# A minibinder against an Activator of Hsp90 ATPase homolog 1-like protein

The target is the Activator of Hsp90 ATPase homolog 1-like protein from Atopostipes, or possibly one domain of it: MMERNYSKDTKNAYQTLSTTIQANKEEVFFHLATTEGISSWFPQLSITKEKDAAFVLFDMGEDTFEKMSLVDYKTDDYIAFEWAAGKVEFQLEEVSEGTQLILKETLPLSFSAIPEDFTGWDVQMKNIKQVLETGTVGKVDPSEIKKVKETIKKNLFED

The starting design is a 65-residue minibinder with three helices: MRRSSLRVPASKYNMALAYAAEFPDEGDEEEVLAKIENKLRSKGFSGRDIRIILRHARELLRRMR

Predicted structure:
Amino acid sequence: MMERNYSKDTKNAYQTLSTTIQANKEEVFFHLATTEGISSWFPQLSITKEKDAAFVLFDMGEDTFEKMSLVDYKTDDYIAFEWAAGKVEFQLEEVSEGTQLILKETLPLSFSAIPEDFTGWDVQMKNIKQVLETGTVGKVDPSEIKKVKETIKKNLFED
Amino acid sequence: MRRSSLRVPASKYNMALAYAAEFPDEGDEEEVLAKIENKLRSKGFSGRDIRIILRHARELLRRMR
């Protein structure tokens, strides 16, 4: 079951997504921090190292890539990278049933696609859990995705 | 207003996912993609960004069916 929280201040919108995965922290971190692991749930992303820095690459097609800095990481605990005009942070905590995976995302309010991007990460969180527990991502449920997007818009933009 | 808020490179896949789910009917794939394109143009996205988003949306529509 996924827990969802949304908030904003004068400059940014925030989401926090939390789920428990029946896998150890080392395996969860591998799926977040390596090209091989990421390819199972978000194939357009990869990780590369250039000199003393690491980057997440988004494959845009036509032999072009968007490069996002890996902001910080601590093996098996935490990884964060630039994303769009903000950032995405993953935190891992050991729990009795496996690993609690917490995603925190920050986007500036000037970003015109906040509901869509937050919704996409909600789907990706479900895919990460399913890949780690079953070996593959599941079928996408459009009605659930629409409900999540409507919830985000209601919590952040309709008051 | 400046155009800078319309730069969404890495978010293009997430946008494609959310928009493809918005039009999950059993209609012709090209009709759904045209609706998505019109919505993106109304929001001021560039032709290049729209092309990338639609490529992903086509793939996602096929996986949603």
């Amino acid at each position: 079951m996924m827990e969802r929280n949304y908030s904003k201040d004068t400059k940014n919108a925030y989401q926090t997504l939390s789920t428990t995965i029946q896998a150890n922290k080392e395996e969860v971190f591998f799926h977040l921090a390596t090209t091989e692991g990421i390819s199972s749930w978000f194939p357009q992303l990869s990780i590369t190292k250039e000199k003393d820095a690491a980057f997440v690459l988004f494959d845009m097609g036509e032999d072009t890539f968007e490069k996002m800095s890996l902001v910080d990481y601590k093996t098996d605990d935490y990884i964060a990278f630039e994303w769009a005009a903000g950032k995405v942070e993953f935190q891992l905590e050991e729990v009795s049933e496996g690993t609690q995976l917490i995603l925190k995302e920050t986007l500036p309010l000037s970003f015109s696609a906040i509901p869509e991007d937050f919704t996409g990460w909600d789907v990706q969180m479900k895919n990460i859990k399913q890949v780690l527990e079953t070996g593959t991502v599941g079928k996408v449920d459009p009605s659930e995705i629409k409900k999540v997007k409507e919830t985000i818009k209601k919590n952040l933009f309709e008051d | 207003m400046r155009r800078s808020s319309l730069r969404v490179p890495a978010s293009k896949y997430n946008m494609a996912l959310a928009y493809a789910a918005e039009f999950p009917d059993e209609g012709d794939e090209e009709e759904v993609l045209a609706k998505i394109e019109n919505k993106l143009r109304s929001k001021g996205f560039s032709g290049r960004d729209i092309r990338i988003i639609l490529r992903h949306a086509r793939e996602l529509l096929r996986r949603m069916r």

The site combines hydrophobic and acidic surfaces. The binder's first helix lies against target Phe42, Phe58 and Trp83, follows the helix bearing Glu116, Asp117 and Val123, and reaches Pro142 and Ile145. Its third helix offers arginines to the target segment from Met60 to Thr64 and ends beside Val140.

All structures and outcomes here are computed, not measured: each complex is predicted, then scored at its interface. Each variant is built on the working design, the best so far, and compared with it.

## Arg7Ala + Ala10Leu

Arg7Ala + Ala10Leu ranks lower than the starting design and is dropped. Originally, binder Arg7 forms a salt bridge from the opening loop to target Glu66, while Ala10, in the first helix, fits against target Phe58, Met68 and Trp83. The variant cannot be placed reliably, so a lost charge pair and crowding by leucine are only possible explanations.

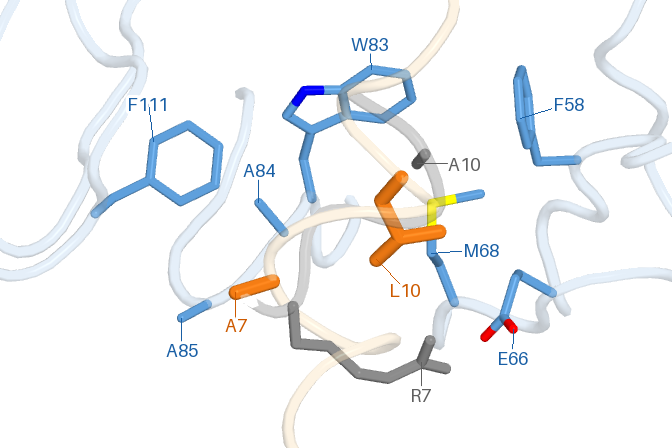
Ala10Leu and Arg7Ala near target Phe58, Glu66, Met68 and Trp83, with old side chains gray, new ones orange and target residues blue. Only one of the repeated predictions is pictured each time, with dashes for its possible hydrogen bonds; some don't hold up in repeat predictions, and the text doesn't count them.

## Asn14Lys + Arg48Asp

Asn14Lys + Arg48Asp is predicted to impair binding severely and is discarded. Binder Asn14, in the first helix, hydrogen-bonds to target Asp117 and lies against Gly120; Arg48, in the third, bonds to target Thr64. No dependable arrangement emerges for the variant. Lysine may bury a charge, and aspartate may be repelled by this acidic region.

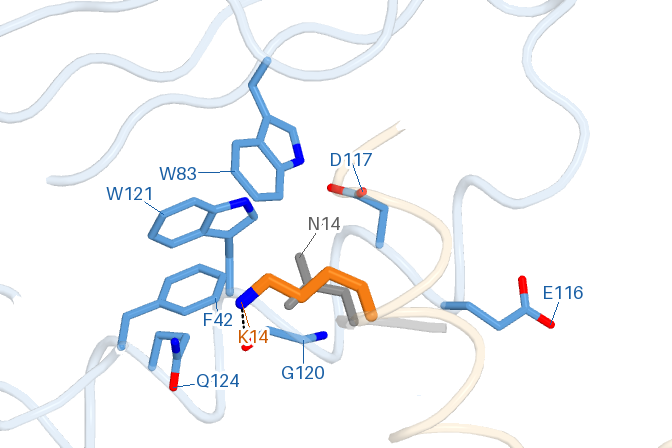
Asn14Lys beside target Asp117, Gly120 and Trp121.

## Ser11Ile + Asn14Arg

Ser11Ile + Asn14Arg ranks far lower, leaving the starting design in place. Both original first-helix residues hydrogen-bond to target Asp117. Isoleucine's side chain cannot do so, and arginine is much longer than asparagine. Either could disturb the fit, but the modelled complex is too uncertain to tell.

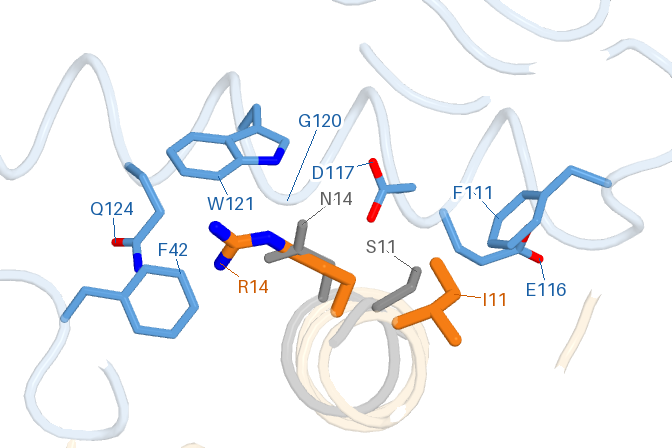
Asn14Arg and Ser11Ile with target Phe111, Asp117 and Trp121.

## Asn14Phe + Ala18Val

With Asn14Phe + Ala18Val, the modelled interaction gets much stronger. Binder Phe14 gives up asparagine's hydrogen bonds but still touches target Asp117 and Gly120, and now reaches Phe42, Trp83, Trp121 and Gln124. One helical turn along, Val18 keeps alanine's contact with target Glu116 and adds Thr119 and Lys149.

Filling an aromatic pocket with a nonpolar ring plausibly outweighs the lost polar bonds, including binder Arg7's salt bridge, although valine may share the credit. Both swaps enter the working design.

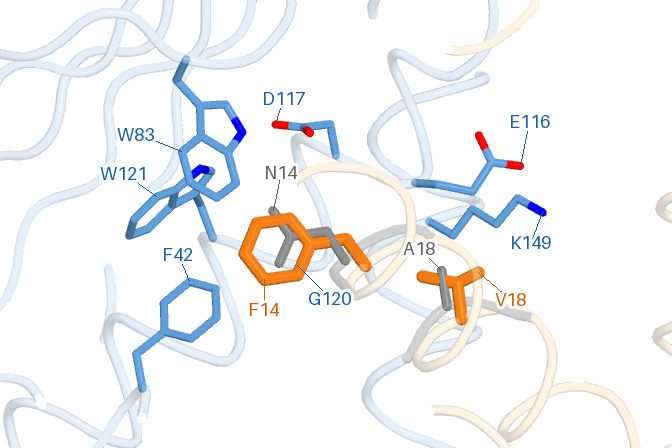
Asn14Phe and Ala18Val among target Phe42, Trp83, Glu116, Trp121 and Lys149.

## Tyr13Phe + Phe14Asn

Tyr13Phe + Phe14Asn is inferior by the score and is not kept. Binder residue 13 touches target Phe42, Gln44 and Phe58 with or without its hydroxyl. The restored Asn14 regains a hydrogen bond to target Asp117 but loses the aromatic contacts, which seems the likelier cause of the decline.

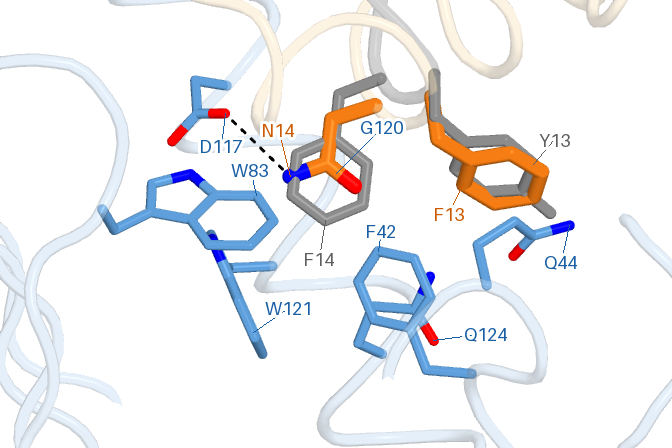
Phe14Asn and Tyr13Phe with target Phe42, Gln44, Trp83 and Asp117.

## Ala21Trp + Glu22Lys

Ala21Trp + Glu22Lys is expected to hurt greatly and is set aside. Late in the binder's first helix, Ala21 sits against target Pro142 and Ile145, and Glu22 pairs with target Lys149. Tryptophan may be too large, and lysine would put like charges together, though the variant yields no trustworthy placement to check either idea.

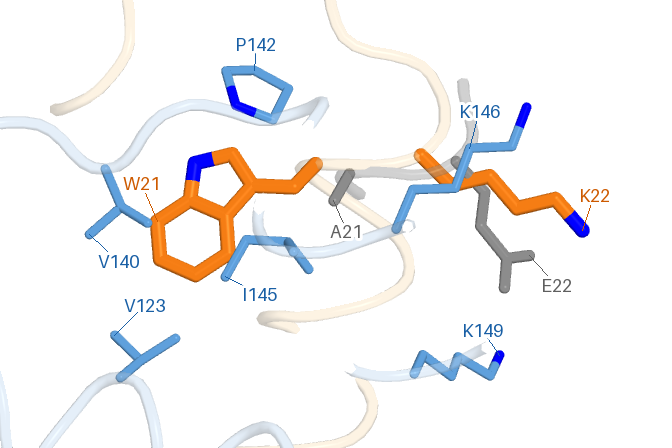
Ala21Trp and Glu22Lys near target Pro142, Ile145 and Lys149.

## Tyr19His + Arg55Tyr

The modelled interaction weakens with Tyr19His + Arg55Tyr, so neither swap stays. Binder His19 keeps tyrosine's contact with target Glu116. In the third helix, Arg55's hydrogen bond to the backbone of target Met60 gives way to a tyrosine resting against target Gly61, perhaps a poor exchange for a donor well suited to a backbone carbonyl.

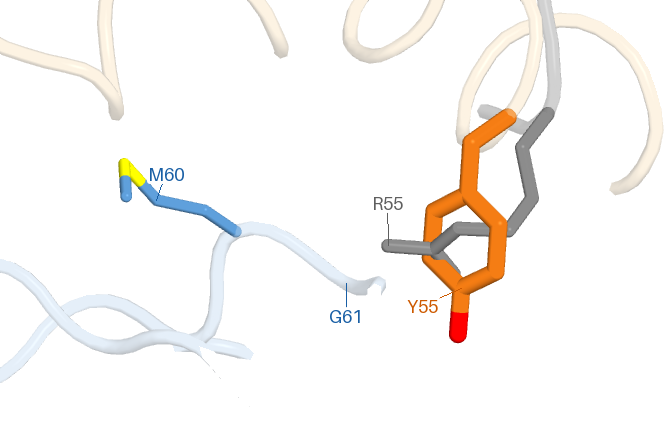
Arg55Tyr beside target Met60 and Gly61.

## Ala10Gly + Pro24Val

Ala10Gly + Pro24Val ranks far higher and becomes the working design. Binder Ala10 lies against target Phe58 and Trp83, with a backbone hydrogen bond to Glu66, whereas glycine only grazes the two rings. At the end of the first helix, Val24 touches target Pro142 as proline does.

These contacts do not explain the gain. Removing a methyl group may let the helix settle differently, or replacing proline may relax its end.

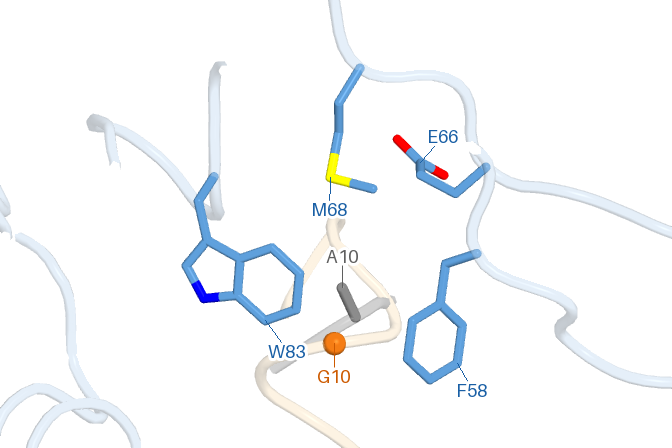
Ala10Gly with target Phe58, Glu66, Met68 and Trp83.

## Leu17Trp + Val18Gln

By the score, Leu17Trp + Val18Gln is far inferior, and it is dropped. Binder Trp17 reaches the same target residues as leucine, Val123 and Ile145, while Gln18 loses valine's contact with target Thr119. Nearby, binder Met15 and Tyr19 lose their contacts with target Ala113 and Glu116, respectively, suggesting that the larger side chains displace the first helix.

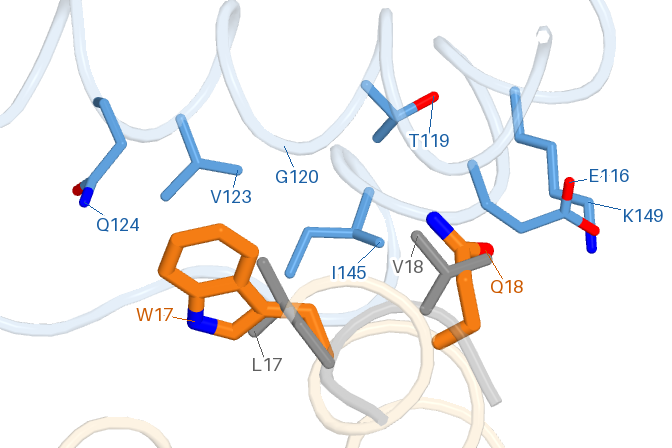
Leu17Trp and Val18Gln among target Glu116, Thr119, Val123 and Ile145.

## Pro9Lys + Arg63His

Pro9Lys + Arg63His ranks about level with the working design, which stands. At the start of the first helix, Lys9 trades proline's contacts with target Phe58 and Met60 for Met68 and a hydrogen bond to the Lys67 backbone. In the third helix, His63 loses arginine's contact with target Val140. New bonds from binder Gly10 and Lys12 to target Glu66 may offset the losses.

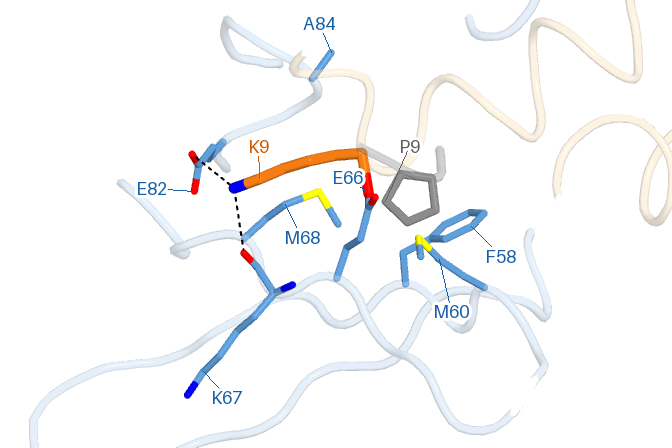
Pro9Lys near target Phe58, Met60, Glu66, Lys67 and Met68.

## Val8Lys + Ser11Thr

Val8Lys + Ser11Thr is predicted to improve binding, and both swaps are carried forward. In the binder's opening loop, Lys8 keeps valine's contact with target Ala84 and adds a salt bridge to Glu66. Binder Thr11, like serine, touches target Phe111 and hydrogen-bonds to Asp117. The charge pair is a plausible source of the gain, but threonine or new contacts elsewhere, such as binder Lys12 against target Met60, may contribute.

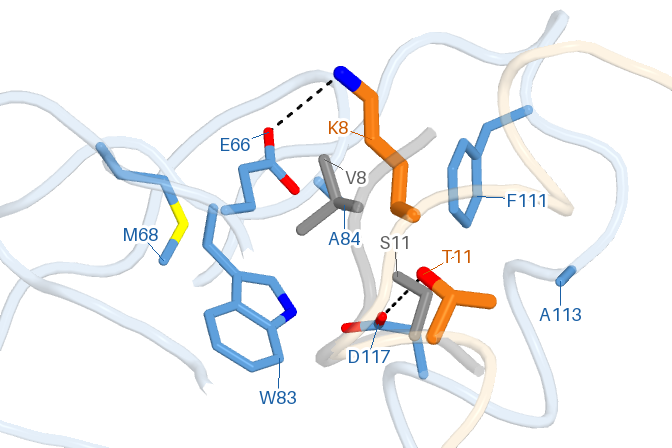
Ser11Thr and Val8Lys with target Glu66, Ala84, Phe111 and Asp117.

## Tyr13Leu + Arg63Glu

Predicted binding hardly changes with Tyr13Leu + Arg63Glu, which is not adopted. Binder Leu13 loses target Gln44 but retains Phe42 and Phe58, so an aliphatic side chain may suffice here. Binder Glu63 merely brushes target Lys139, giving up Arg63's hydrogen bonds to the target backbone at Gly138 and Val140. Those bonds appear dispensable in this pairing.

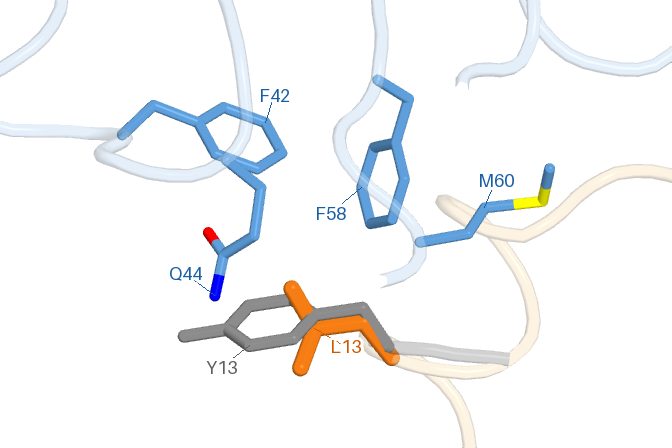
Tyr13Leu beside target Phe42, Gln44 and Phe58.

## Phe14Arg + Arg63Tyr

Phe14Arg + Arg63Tyr makes the modelled interaction much weaker and is discarded. Binder Arg14 gains a salt bridge to target Asp117 and a hydrogen bond to Gln124, but loses Phe42 and Trp83. Binder Tyr63 keeps the backbone bond to target Val140, loses that to Gly138 and touches Val137. The new polar bonds probably cannot repay the cost of placing a charge in a largely nonpolar pocket.

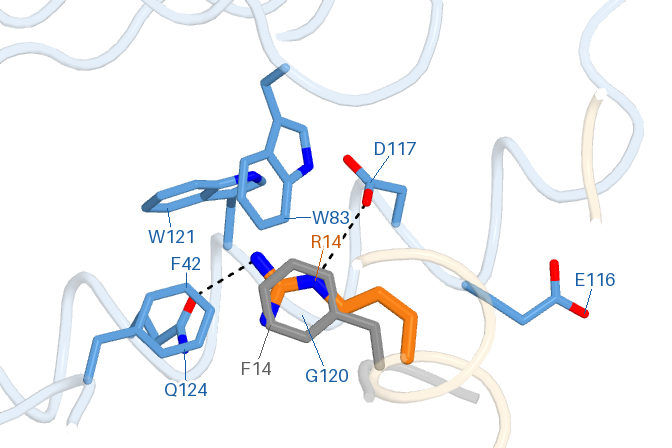
Phe14Arg among target Phe42, Trp83, Asp117 and Gln124.

## Ser5Ala + Leu17Ile

Ser5Ala + Leu17Ile is expected to hurt, and the working design stays. In the binder's loop, Ala5 still touches target Phe111 and adds a backbone hydrogen bond to Ser112. Binder Ile17 keeps target Val123 but misses Ile145, perhaps because it branches closer to the backbone than leucine. The loss of binder Lys8's salt bridge may also matter.

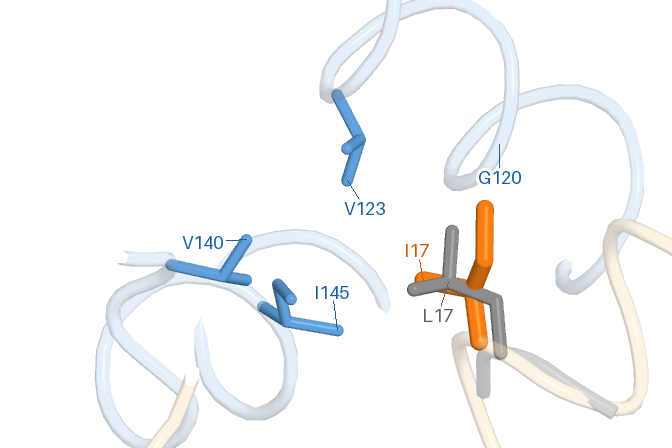
Leu17Ile with target Val123 and Ile145.

## Arg3Ser + Leu6Glu

Arg3Ser + Leu6Glu leaves the ranking essentially unchanged and is not retained. Both original loop residues only skim the target around Ser112. Binder Ser3 makes no lasting contact, while Glu6 hydrogen-bonds to target Ser112. Such a peripheral bond may gain little over bonding to water.

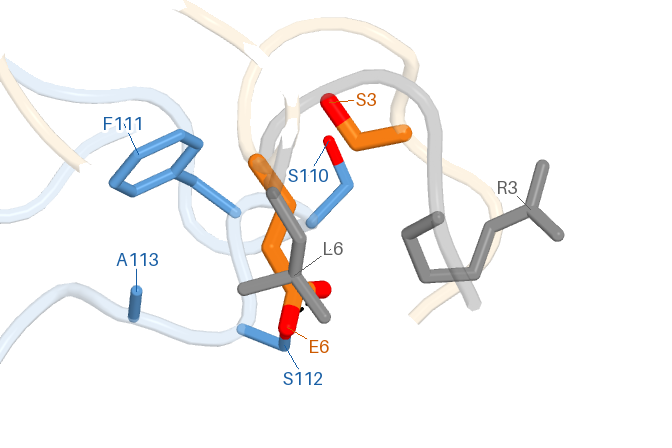
Leu6Glu and Arg3Ser near target Phe111, Ser112 and Ala113.

## Ser5Glu + Phe14Val

Ser5Glu + Phe14Val is predicted to impair binding sharply and is dropped. Binder Glu5 adds hydrogen bonds to target Ser112, but Val14 touches only target Glu116 and Asp117, apparently too short to reach the aromatic residues that phenylalanine meets. Binder Lys8 and Thr11 also lose their bonds to the target's acidic side chains.

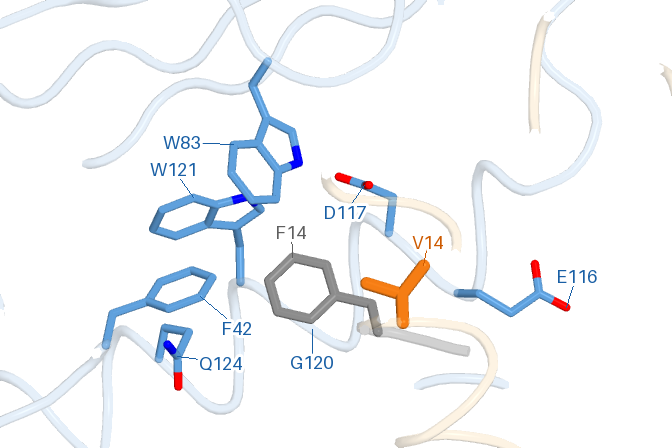
Phe14Val with target Phe42, Trp83, Glu116, Asp117 and Trp121.

## Thr11Asn + Arg51Tyr

Thr11Asn + Arg51Tyr ranks lower and is set aside. Binder Asn11 preserves threonine's contacts with target Phe111 and Asp117. In the third helix, Tyr51 replaces a salt bridge to target Glu62 with a hydrogen bond, and binder Arg48 loses its bond to that residue's backbone. Poorer charge complementarity is a reasonable explanation.

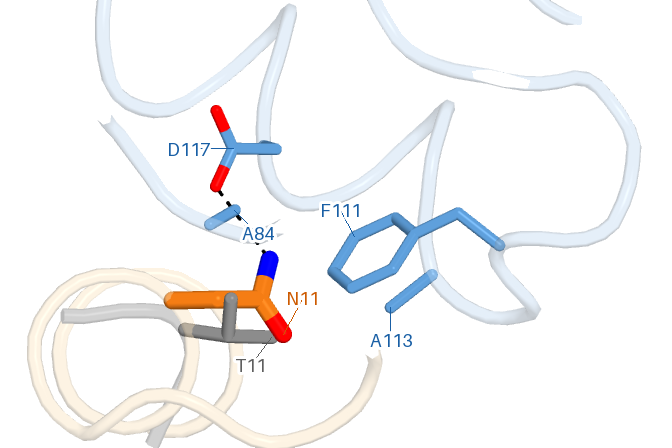
Thr11Asn beside target Phe111 and Asp117.

## Val24Arg + Met64Ile

Val24Arg + Met64Ile is inferior by the score, so neither swap is kept. Binder Arg24 touches target Pro142 as valine does, but finds no target partner for its charge. At the end of the third helix, Ile64 retains target Val140 and loses Pro142, possibly for want of methionine's reach.

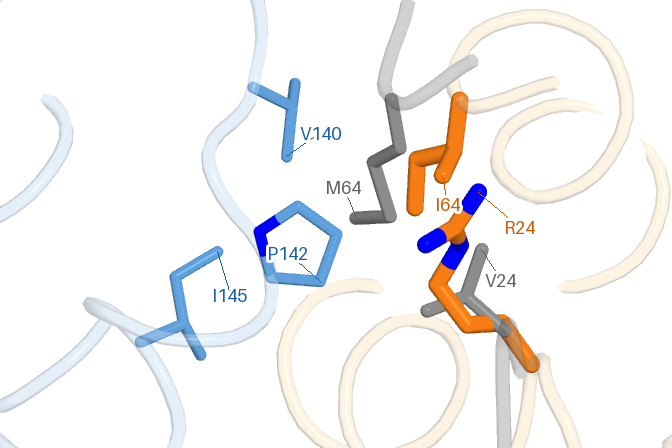
Met64Ile and Val24Arg near target Val140, Pro142 and Ile145.

## Val8Lys + Ala10Gly + Ser11Thr + Asn14Phe + Ala18Val + Pro24Val

The best design overall carries these six swaps, ranks far higher than the start and has a confidently predicted interface: MRRSSLRKPGTKYFMALVYAAEFVDEGDEEEVLAKIENKLRSKGFSGRDIRIILRHARELLRRMR

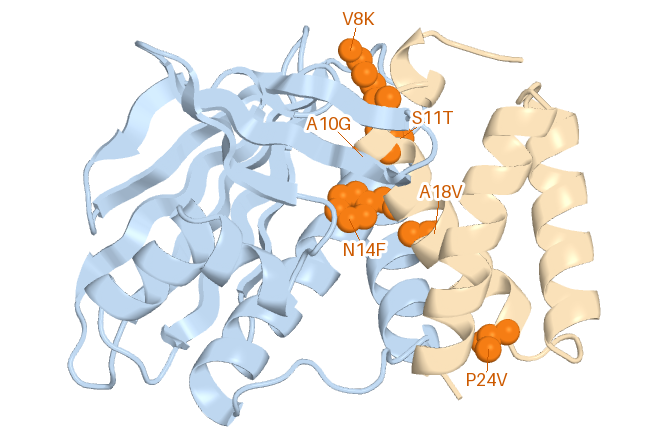
The whole complex, with the target pale blue, the binder pale orange and side chains that differ from the start as orange spheres.

## What the target wants from a binder

Because the swaps come in pairs, preferences at single positions remain inferences. Most consistently, the predictions favor phenylalanine at binder position 14, in the pocket formed by target Phe42, Trp83 and Trp121. Every variant replacing it, whether with asparagine, arginine or valine, ranks lower.

Along the same binder helix, they favor glycine at 10, a hydrophobic side chain at 13, leucine at 17, valine at 18 and 24, and alanine at 21. Variants that put leucine at 10 or tryptophan at 17 or 21 fare worse, suggesting limited room. On the third helix, methionine at 64 spans target Val140 and Pro142.

Around this core, the predictions favor complementary polar groups: binder Lys8 for target Glu66, a small donor such as Thr11 for target Asp117, Glu22 near target Lys149, and arginines at 48, 51 and 55 for the segment around target Glu62. Binder positions 3, 6 and 63 appear more tolerant. The changes to avoid are those expected to crowd the first helix, remove matching charges, or trade the filled aromatic pocket for extra polar bonds.